Student: How does the starting nanobody sit on its target, dephospho-CoA kinase from Actinomycetota?

Target: MRQKVASADSRYLAMLIVGLTGGMGVGKSTVAQLLSEKGAKVIDVDALGRQIIEAGGSAVSDVIRRFGPAVASGDGGINRAALAEIVFGDEEQLTALEEISHPAINDLLDQTVEEIQSRDSIVVYDMAVLVESRLGCDTQHPYEVVVVVEAPMSDRLERLKNQRGIAESDALARIELQASDEERRAVAQFIIANGGDLDSLADATIELWDQLELLLESKNS

Starting nanobody: QVQLVETGGGLVQAGGSLRLSCAASGNISSFFTVGWYRQAPGKQRELVAAIYVLGLIKYADSVQGRFTISRDNAKNAVYLQMNSLTPEDTAVYFCNAEKGLLGRSKEEYEYWGQGTQVTVSS

Backbone model:
């Protein structure tokens, strides 16, 4: 049996792995883009979640085995709408899905990290669900530092309406289902306040980057 | 909303030792820095020692080699072992914890204990 990359490797030990999260509408994607422009290797964990159930995805067979052939798509992946109808409002079915999907996402995340060749990489796990799950935590390369993006509720609602067409009452209901700001603050070492001004957000992201580089340097001492 | 409570202060003879403890009501691993400051009468508060989130430790020059900071994440505690004390170490010692606060967030992410008195007699 081949051991996963749990053994020390000077390249692996030099990486700093950051969990980036925030509630709906906070502008997390802007922070992720700014960090990428500074040189971060940003991994979209939500995209990995879609990838594992698309055609050829590692979780397709297990999902069909558990939930039946009605969730299969004609293209060889999973029909996400059919799957959603089975798990909607049903905590046991959602738990059963997560018991399949989360390990598969974490495996794909580990593979993605292991392909990074730079010794001085700052790696960012871009995660909508960090507090709510063990994604990026129960892996060979767990995140070590948590960054939370926050924004005023009025700004969040406006972004959700303008960017996704989500009505205020629906947005509020969806936000209520997520972890609270208090719950995110309880695990975060860094908090970025997004007041809506892009220049201020860029300045805050530069300051964050400098602190992340300091932490990376401390690992290499 | 995070509370820090210091214990272990007191009166000690010069050359003696004390161990300060700081108990936190919240998860201390969620802070960018945790550490100890002190304030002597008529002086400004000064850093004594700090631990950064990934274990980097900094000491004030005046205590290097005599004081040792440590933490126990499972107990949510920070410690300061103080050896070879001199009267110049007499001060109120404060536990501190800070998030890396960026942008226009409220200052409520910096937390202080009430302080514990350390008095070193000659």
């Amino acid at each position: 049996m081949r051991q996963k990359v749990a053994s020390a490797d000077s390249r692996y030990l030099a990486m700093l792995i950051v969990g980036l999260t925030g509630g709906m509408g906070v502008g997390k994607s802007t922070v992720a883009q700014l960090l990428s422009e500074k040189g971060a290797k940003v991994i979209d964990v939500d995209a990995l979640g879609r990838q594992i159930i698309e055609a050829g995805g590692s979780a397709v067979s297990d999902v069909i085995r558990r939930f039946g052939p009605a969730v299969a798509s004609g293209d060889g992946g999973i029909n996400r709408a059919a799957l959603a109808e089975i798990v909607f409002g049903d905590e046991e079915q959602l738990t059963a899905l997560e018991e399949i999907s989360h390990p598969a996402i974490n495996d794909l995340l580990d593979q993605t990290v292991e392909e990074i060749q730079s010794r001085d990489s700052i790696v960012v796990y871009d995660m909508a669900v960090l507090v709510e799950s063990r994604l990026g935590c129960d892996t060979q390369h767990p995140y070590e530092v948590v960054v939370v993006v926050e924004a005023p509720m009025s700004d969040r609602l406006e972004r959700l309406k303008n960017q996704r067409g989500i009505a205020e009452s629906d947005a509020l209901a969806r936000i209520e289902l997520q972890a609270s700001d208090e719950e995110r603050r309880a695990v975060a070492q860094f908090i970025i306040a997004n007041g809506g001004d892009l220049d201020s957000l860029a300045d805050a992201t530069i300051e964050l980057w400098d602190q992340l580089e300091l932490l990376l340097e401390s690992k290499n001492s | 909303q995070v509370q820090l409570v210091e214990t272990g202060g007191g009166l000690v003879q010069a050359g003696g030792s004390l161990r300060l403890s700081c108990a936190a009501s919240g998860n201390i691993s969620s802070f960018f820095t945790v550490g100890w400051y002190r304030q002597a009468p008529g002086k400004q508060r000064e850093l004594v020692a700090a631990i950064y989130v990934l274990g980097l430790i900094k000491y004030a020059d005046s205590v290097q080699g005599r004081f040792t900071i440590s933490r126990d994440n499972a107990k949510n505690a920070v410690y300061l072992q103080m050896n070879s004390l001199t009267p110049e170490d007499t001060a109120v010692y404060f536990c501190n914890a800070e998030k890396g606060l960026l942008g226009r967030s409220k200052e409520e992410y910096e937390y202080w204990g009430q302080g514990t008195q350390v008095t070193v007699s000659s």

Tutor: Every structure and outcome here is computed, so binding is predicted rather than measured. Numbering runs sequentially along each chain. CDR3 residues G100 and F32 of CDR1 mark the two main contact areas: G100, with L102, makes backbone hydrogen bonds along target Q189 to A193, while F32 rests against target F190, Q211 and L215. CDR2 also leans on the helix carrying L215. This design is our first reference.

Student: What does Y to F at position 109 do?

Tutor: It is predicted to destabilize the complex. In CDR3, Y109 lies against target R185 and I191 and hydrogen-bonds to R185. Phenylalanine lacks the hydroxyl, and no reliable pose emerges, suggesting that this polar group matters.

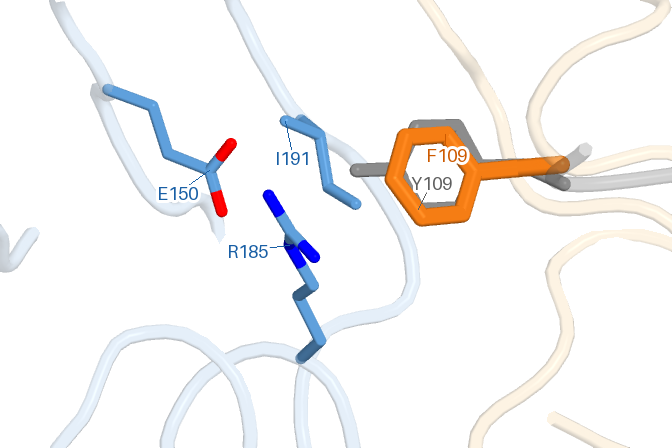
Position 109 changes from Y (gray) to F (orange), beside target E150, R185 and I191 (blue). Dashes in these pictures mark polar contacts in a single prediction; the text goes by what most predictions agree on, which may be fewer bonds.

Student: And S to V at position 29?

Tutor: A large destabilization is predicted. S29 in CDR1 hydrogen-bonds to target Q189 through its backbone, which valine retains, so the contacts don't explain the result. Branching may disturb the loop.

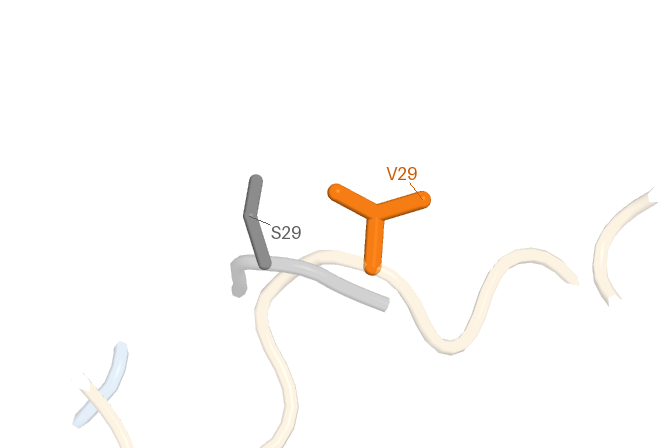
S to V at position 29, with no target residue near enough to draw.

Student: What about S to Q at position 30, L to N at 54 and L to I at 102?

Tutor: Together they are predicted to destabilize the complex greatly. The binder's S30 hydrogen-bonds to the backbone of target A186, L54 meets target V145, L215 and K219, and L102 meets target I192, E207 and L208. With no dependable new pose, blame cannot be divided.

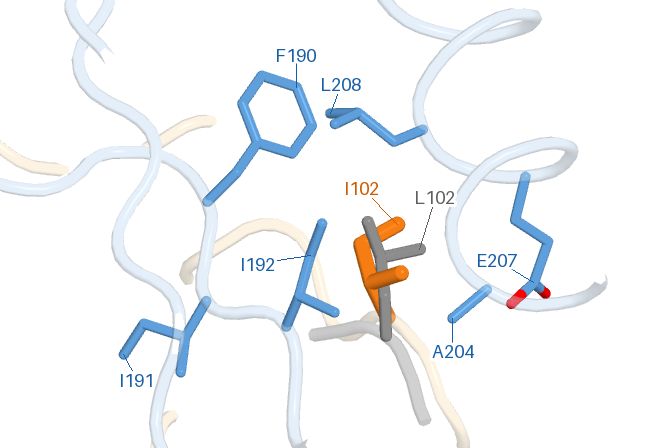
L to I at position 102, among target F190, I192, E207 and L208.

Student: R to L at position 104?

Tutor: The predicted complex is much less stable. R104 in CDR3 only grazes target A193, so its contacts offer little explanation. Leucine might simply suit an exposed position poorly.

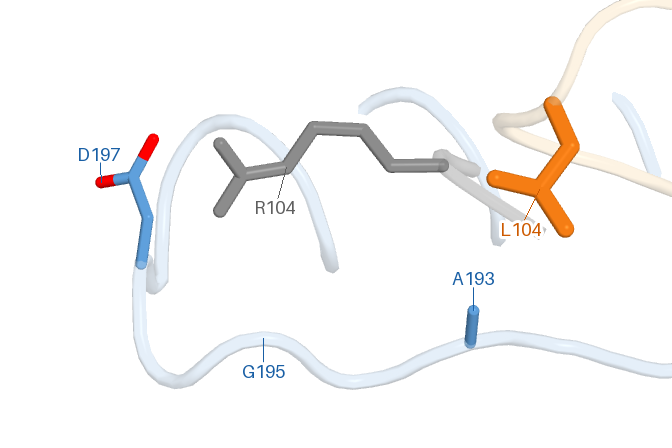
R to L at position 104, near target A193, G195 and D197.

Student: How does L to V at position 54 fare?

Tutor: Predicted stability is essentially unchanged, so the reference stays. The shorter CDR2 side chain keeps target L215 and trades V145 and K219 for E144, while binder F32 loses target Q211. A smaller hydrophobic residue seems tolerable here.

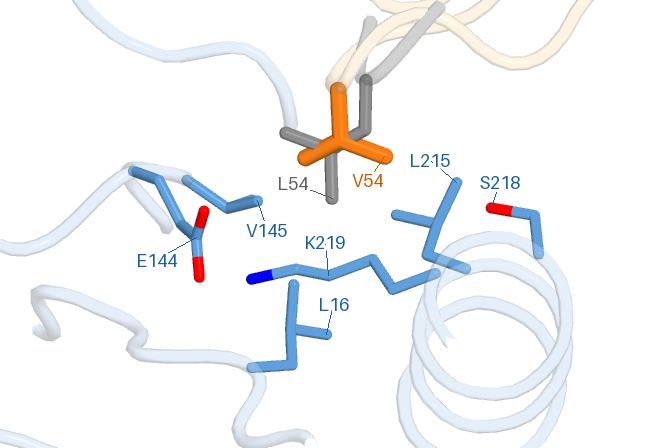
L to V at position 54, near target E144, V145, L215 and K219.

Student: And V to G at position 53?

Tutor: That is predicted to destabilize the complex severely. V53 nestles against target Q189 and L215. Glycine removes that side chain and may loosen CDR2, and the binder finds no convincing placement.

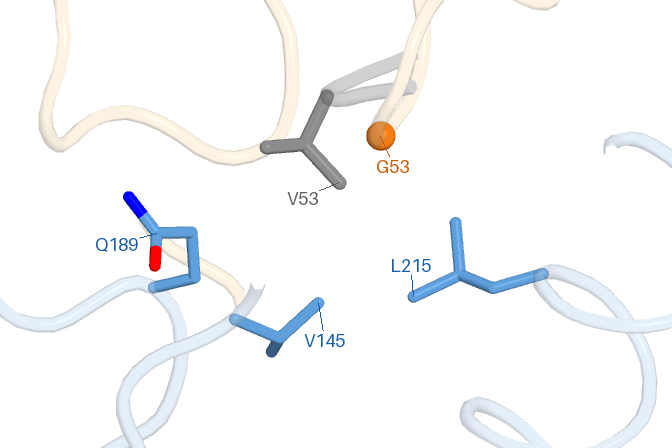
V to G at position 53, beside target V145, Q189 and L215.

Student: Suppose we combine S to Y at position 30, F to P at 31 and R to N at 104.

Tutor: Predicted stability falls sharply. Binder F31 and R104 only brush the target, but S30 sits against target A186 and V187. Tyrosine could crowd that spot, or proline could bend CDR1; this candidate cannot distinguish the causes.

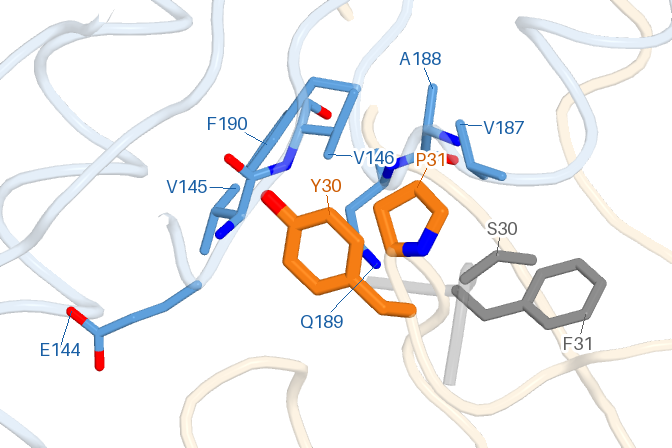
S to Y at 30 and F to P at 31, overlaid on the reference pose near target V187 and Q189.

Student: Next, S to D at position 29, F to Y at 32 and Y to P at 109?

Tutor: The set is predicted to be strongly destabilizing. It puts charge beside the bond to target Q189, adds a hydroxyl near target F190 and L215, and removes the ring against target R185. Any could contribute.

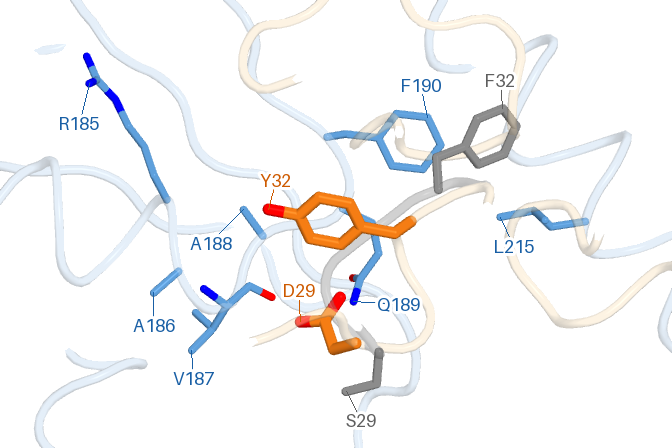
F to Y at 32 and S to D at 29, overlaid on the reference pose near target Q189, F190 and L215.

Student: L to Y at position 54, L to T at 101 and Y to S at 109?

Tutor: These are expected to destabilize the complex heavily. Binder L101 hardly meets target I191. More plausibly, tyrosine crowds target V145 and L215, or serine cannot reach target R185, but neither change is isolated.

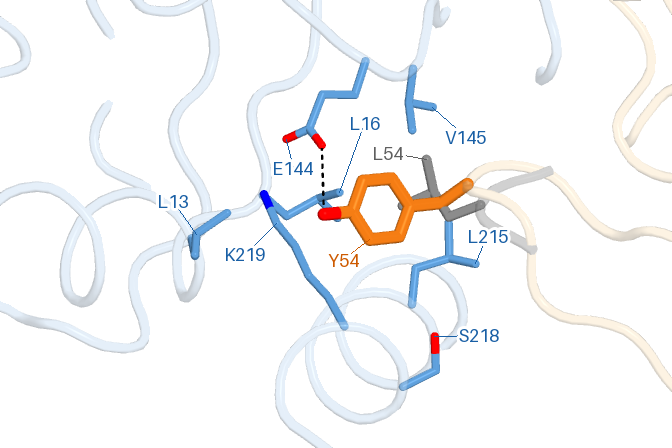
L to Y at position 54, near target V145, L215 and K219.

Student: What of S to G at position 29, L to D at 101 and S to W at 105?

Tutor: A steep loss of stability is predicted. Binder S105 has no lasting contact. Glycine might slacken CDR1 near target Q189, and aspartate brings charge beside hydrophobic target I191, though no trustworthy pose confirms either.

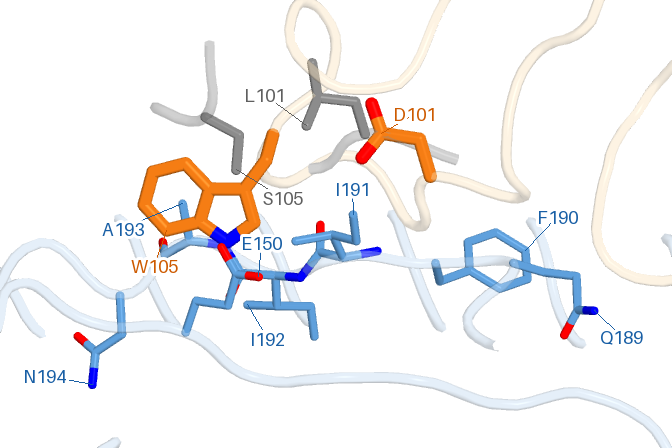
L to D at 101 and S to W at 105, overlaid on the reference pose near target I191 and A193.

Student: L to D at position 102, S to G at 105 and Y to I at 109?

Tutor: The prediction is a far less stable complex. Aspartate would face greasy target L208 and acidic E207, and isoleucine cannot keep the side-chain bond to target R185. Both are plausible causes.

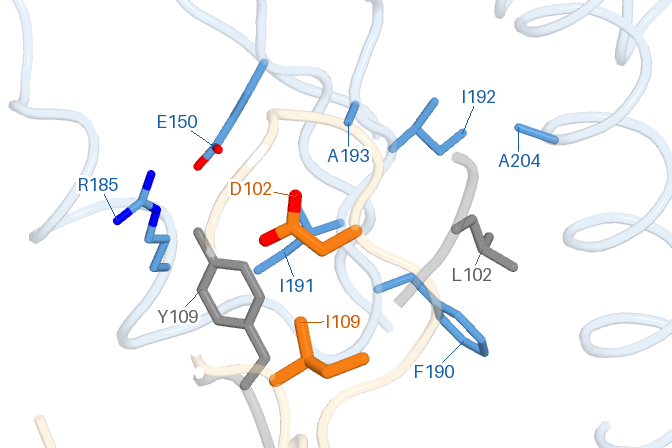
L to D at 102 and Y to I at 109, overlaid on the reference pose near target R185, I191 and I192.

Student: F to D at position 31, F to M at 32 and E to N at 108?

Tutor: This candidate is predicted to destabilize the complex substantially. Of these binder residues, only F32 makes firm contact. Losing its ring against target F190 may hurt, but the other changes could matter too.

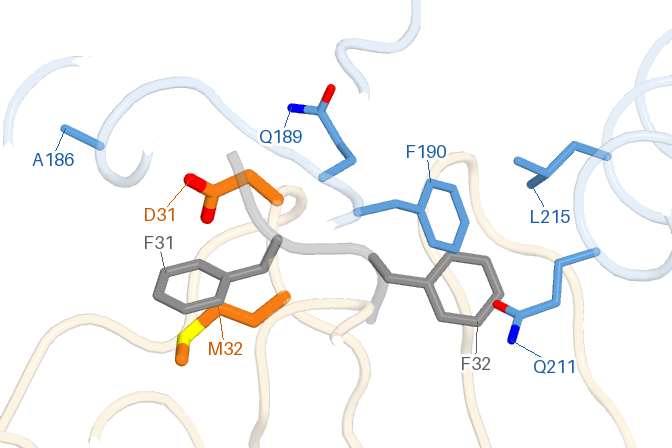
F to M at 32 and F to D at 31, near target Q189, F190 and L215.

Student: What happens with L to F at position 102?

Tutor: It is predicted to stabilize the complex, and becomes the reference. The backbone bonds to target I191 and A193 persist. The ring keeps target E207 and L208, gives up I192 and reaches F190, A204 and Q211, apparently filling the space between strand and helix better. Elsewhere, binder E107 gains a salt bridge to target R185, and Y109 a hydrogen bond to target E150. Binder F32 and L56 lose target L215 and S218, respectively.

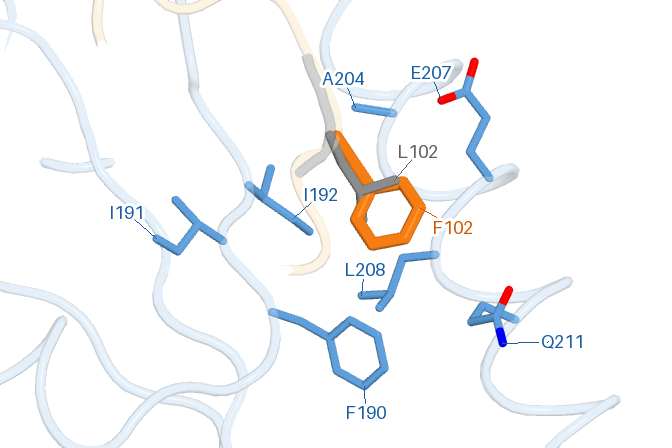
L to F at position 102, among target F190, A204, E207, L208 and Q211.

Student: Then L to P at position 56, I to T at 57 and K to S at 106?

Tutor: They are predicted to stabilize the complex greatly, and all carry forward into the new reference. None of these positions had a steady contact, and now P56 merely skims target S218. The gains lie elsewhere: binder N27 hydrogen-bonds to the backbone of target A186, V53 reaches target V145, and K99 settles against target R185. Altered loop shape may be responsible, but no single change earns the credit.

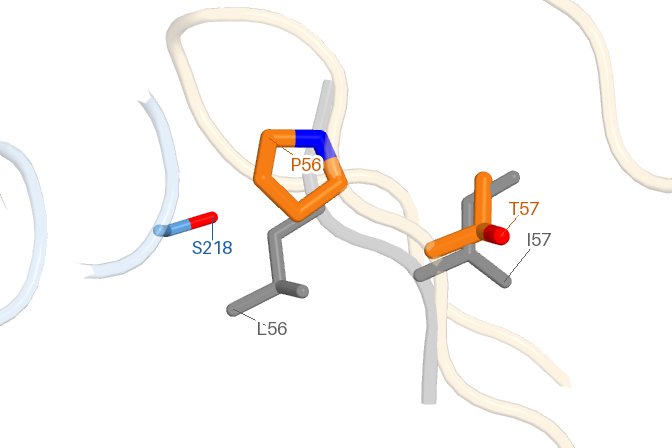
L to P at 56 and I to T at 57, with target S218.

Student: And S to K at position 30, L to Y at 54 and F to W at 102?

Tutor: Against that reference, a major destabilization is predicted. Each enlarges a contacting side chain: S30 by target V187, L54 by target E144, V145 and K219, and F102 by target F190 and L208. Crowding is plausible, but without a credible pose it cannot be located.

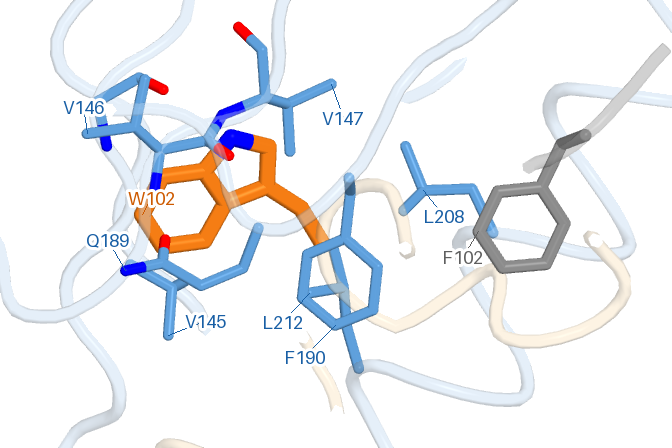
F to W at position 102, overlaid on the reference pose near target F190 and L208.

Student: Which design comes out best overall?

Tutor: The one combining F102 with P56, T57 and S106, predicted to form a far more stable complex than the start.

Final nanobody: QVQLVETGGGLVQAGGSLRLSCAASGNISSFFTVGWYRQAPGKQRELVAAIYVLGPTKYADSVQGRFTISRDNAKNAVYLQMNSLTPEDTAVYFCNAEKGLFGRSSEEYEYWGQGTQVTVSS

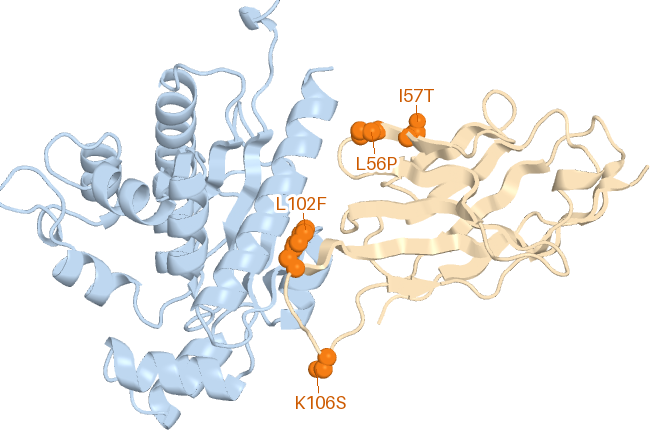
The final complex, with the target pale blue, the binder pale orange and changed side chains as orange spheres.

Student: So what does this target want from a binder?

Tutor: The predictions favor a CDR3 whose backbone at 100 and 102 pairs with the target's strand around I191, with phenylalanine at 102 reaching the neighboring helix. They favor tyrosine at 109, its hydroxyl serving target E150 and R185. They also favor valine at 53 and leucine or valine at 54 for the hydrophobic patch around target V145 and L215. The best design retains S30, F32 and K99 as further anchors, and carries P56, T57 and S106, supported only as a group.

They disfavor valine at 29, glycine at 53, leucine at 104 and phenylalanine at 109. Bulkier residues at 30 and 54, and aspartate or tryptophan at 102, also look risky, though that evidence comes only from combined changes.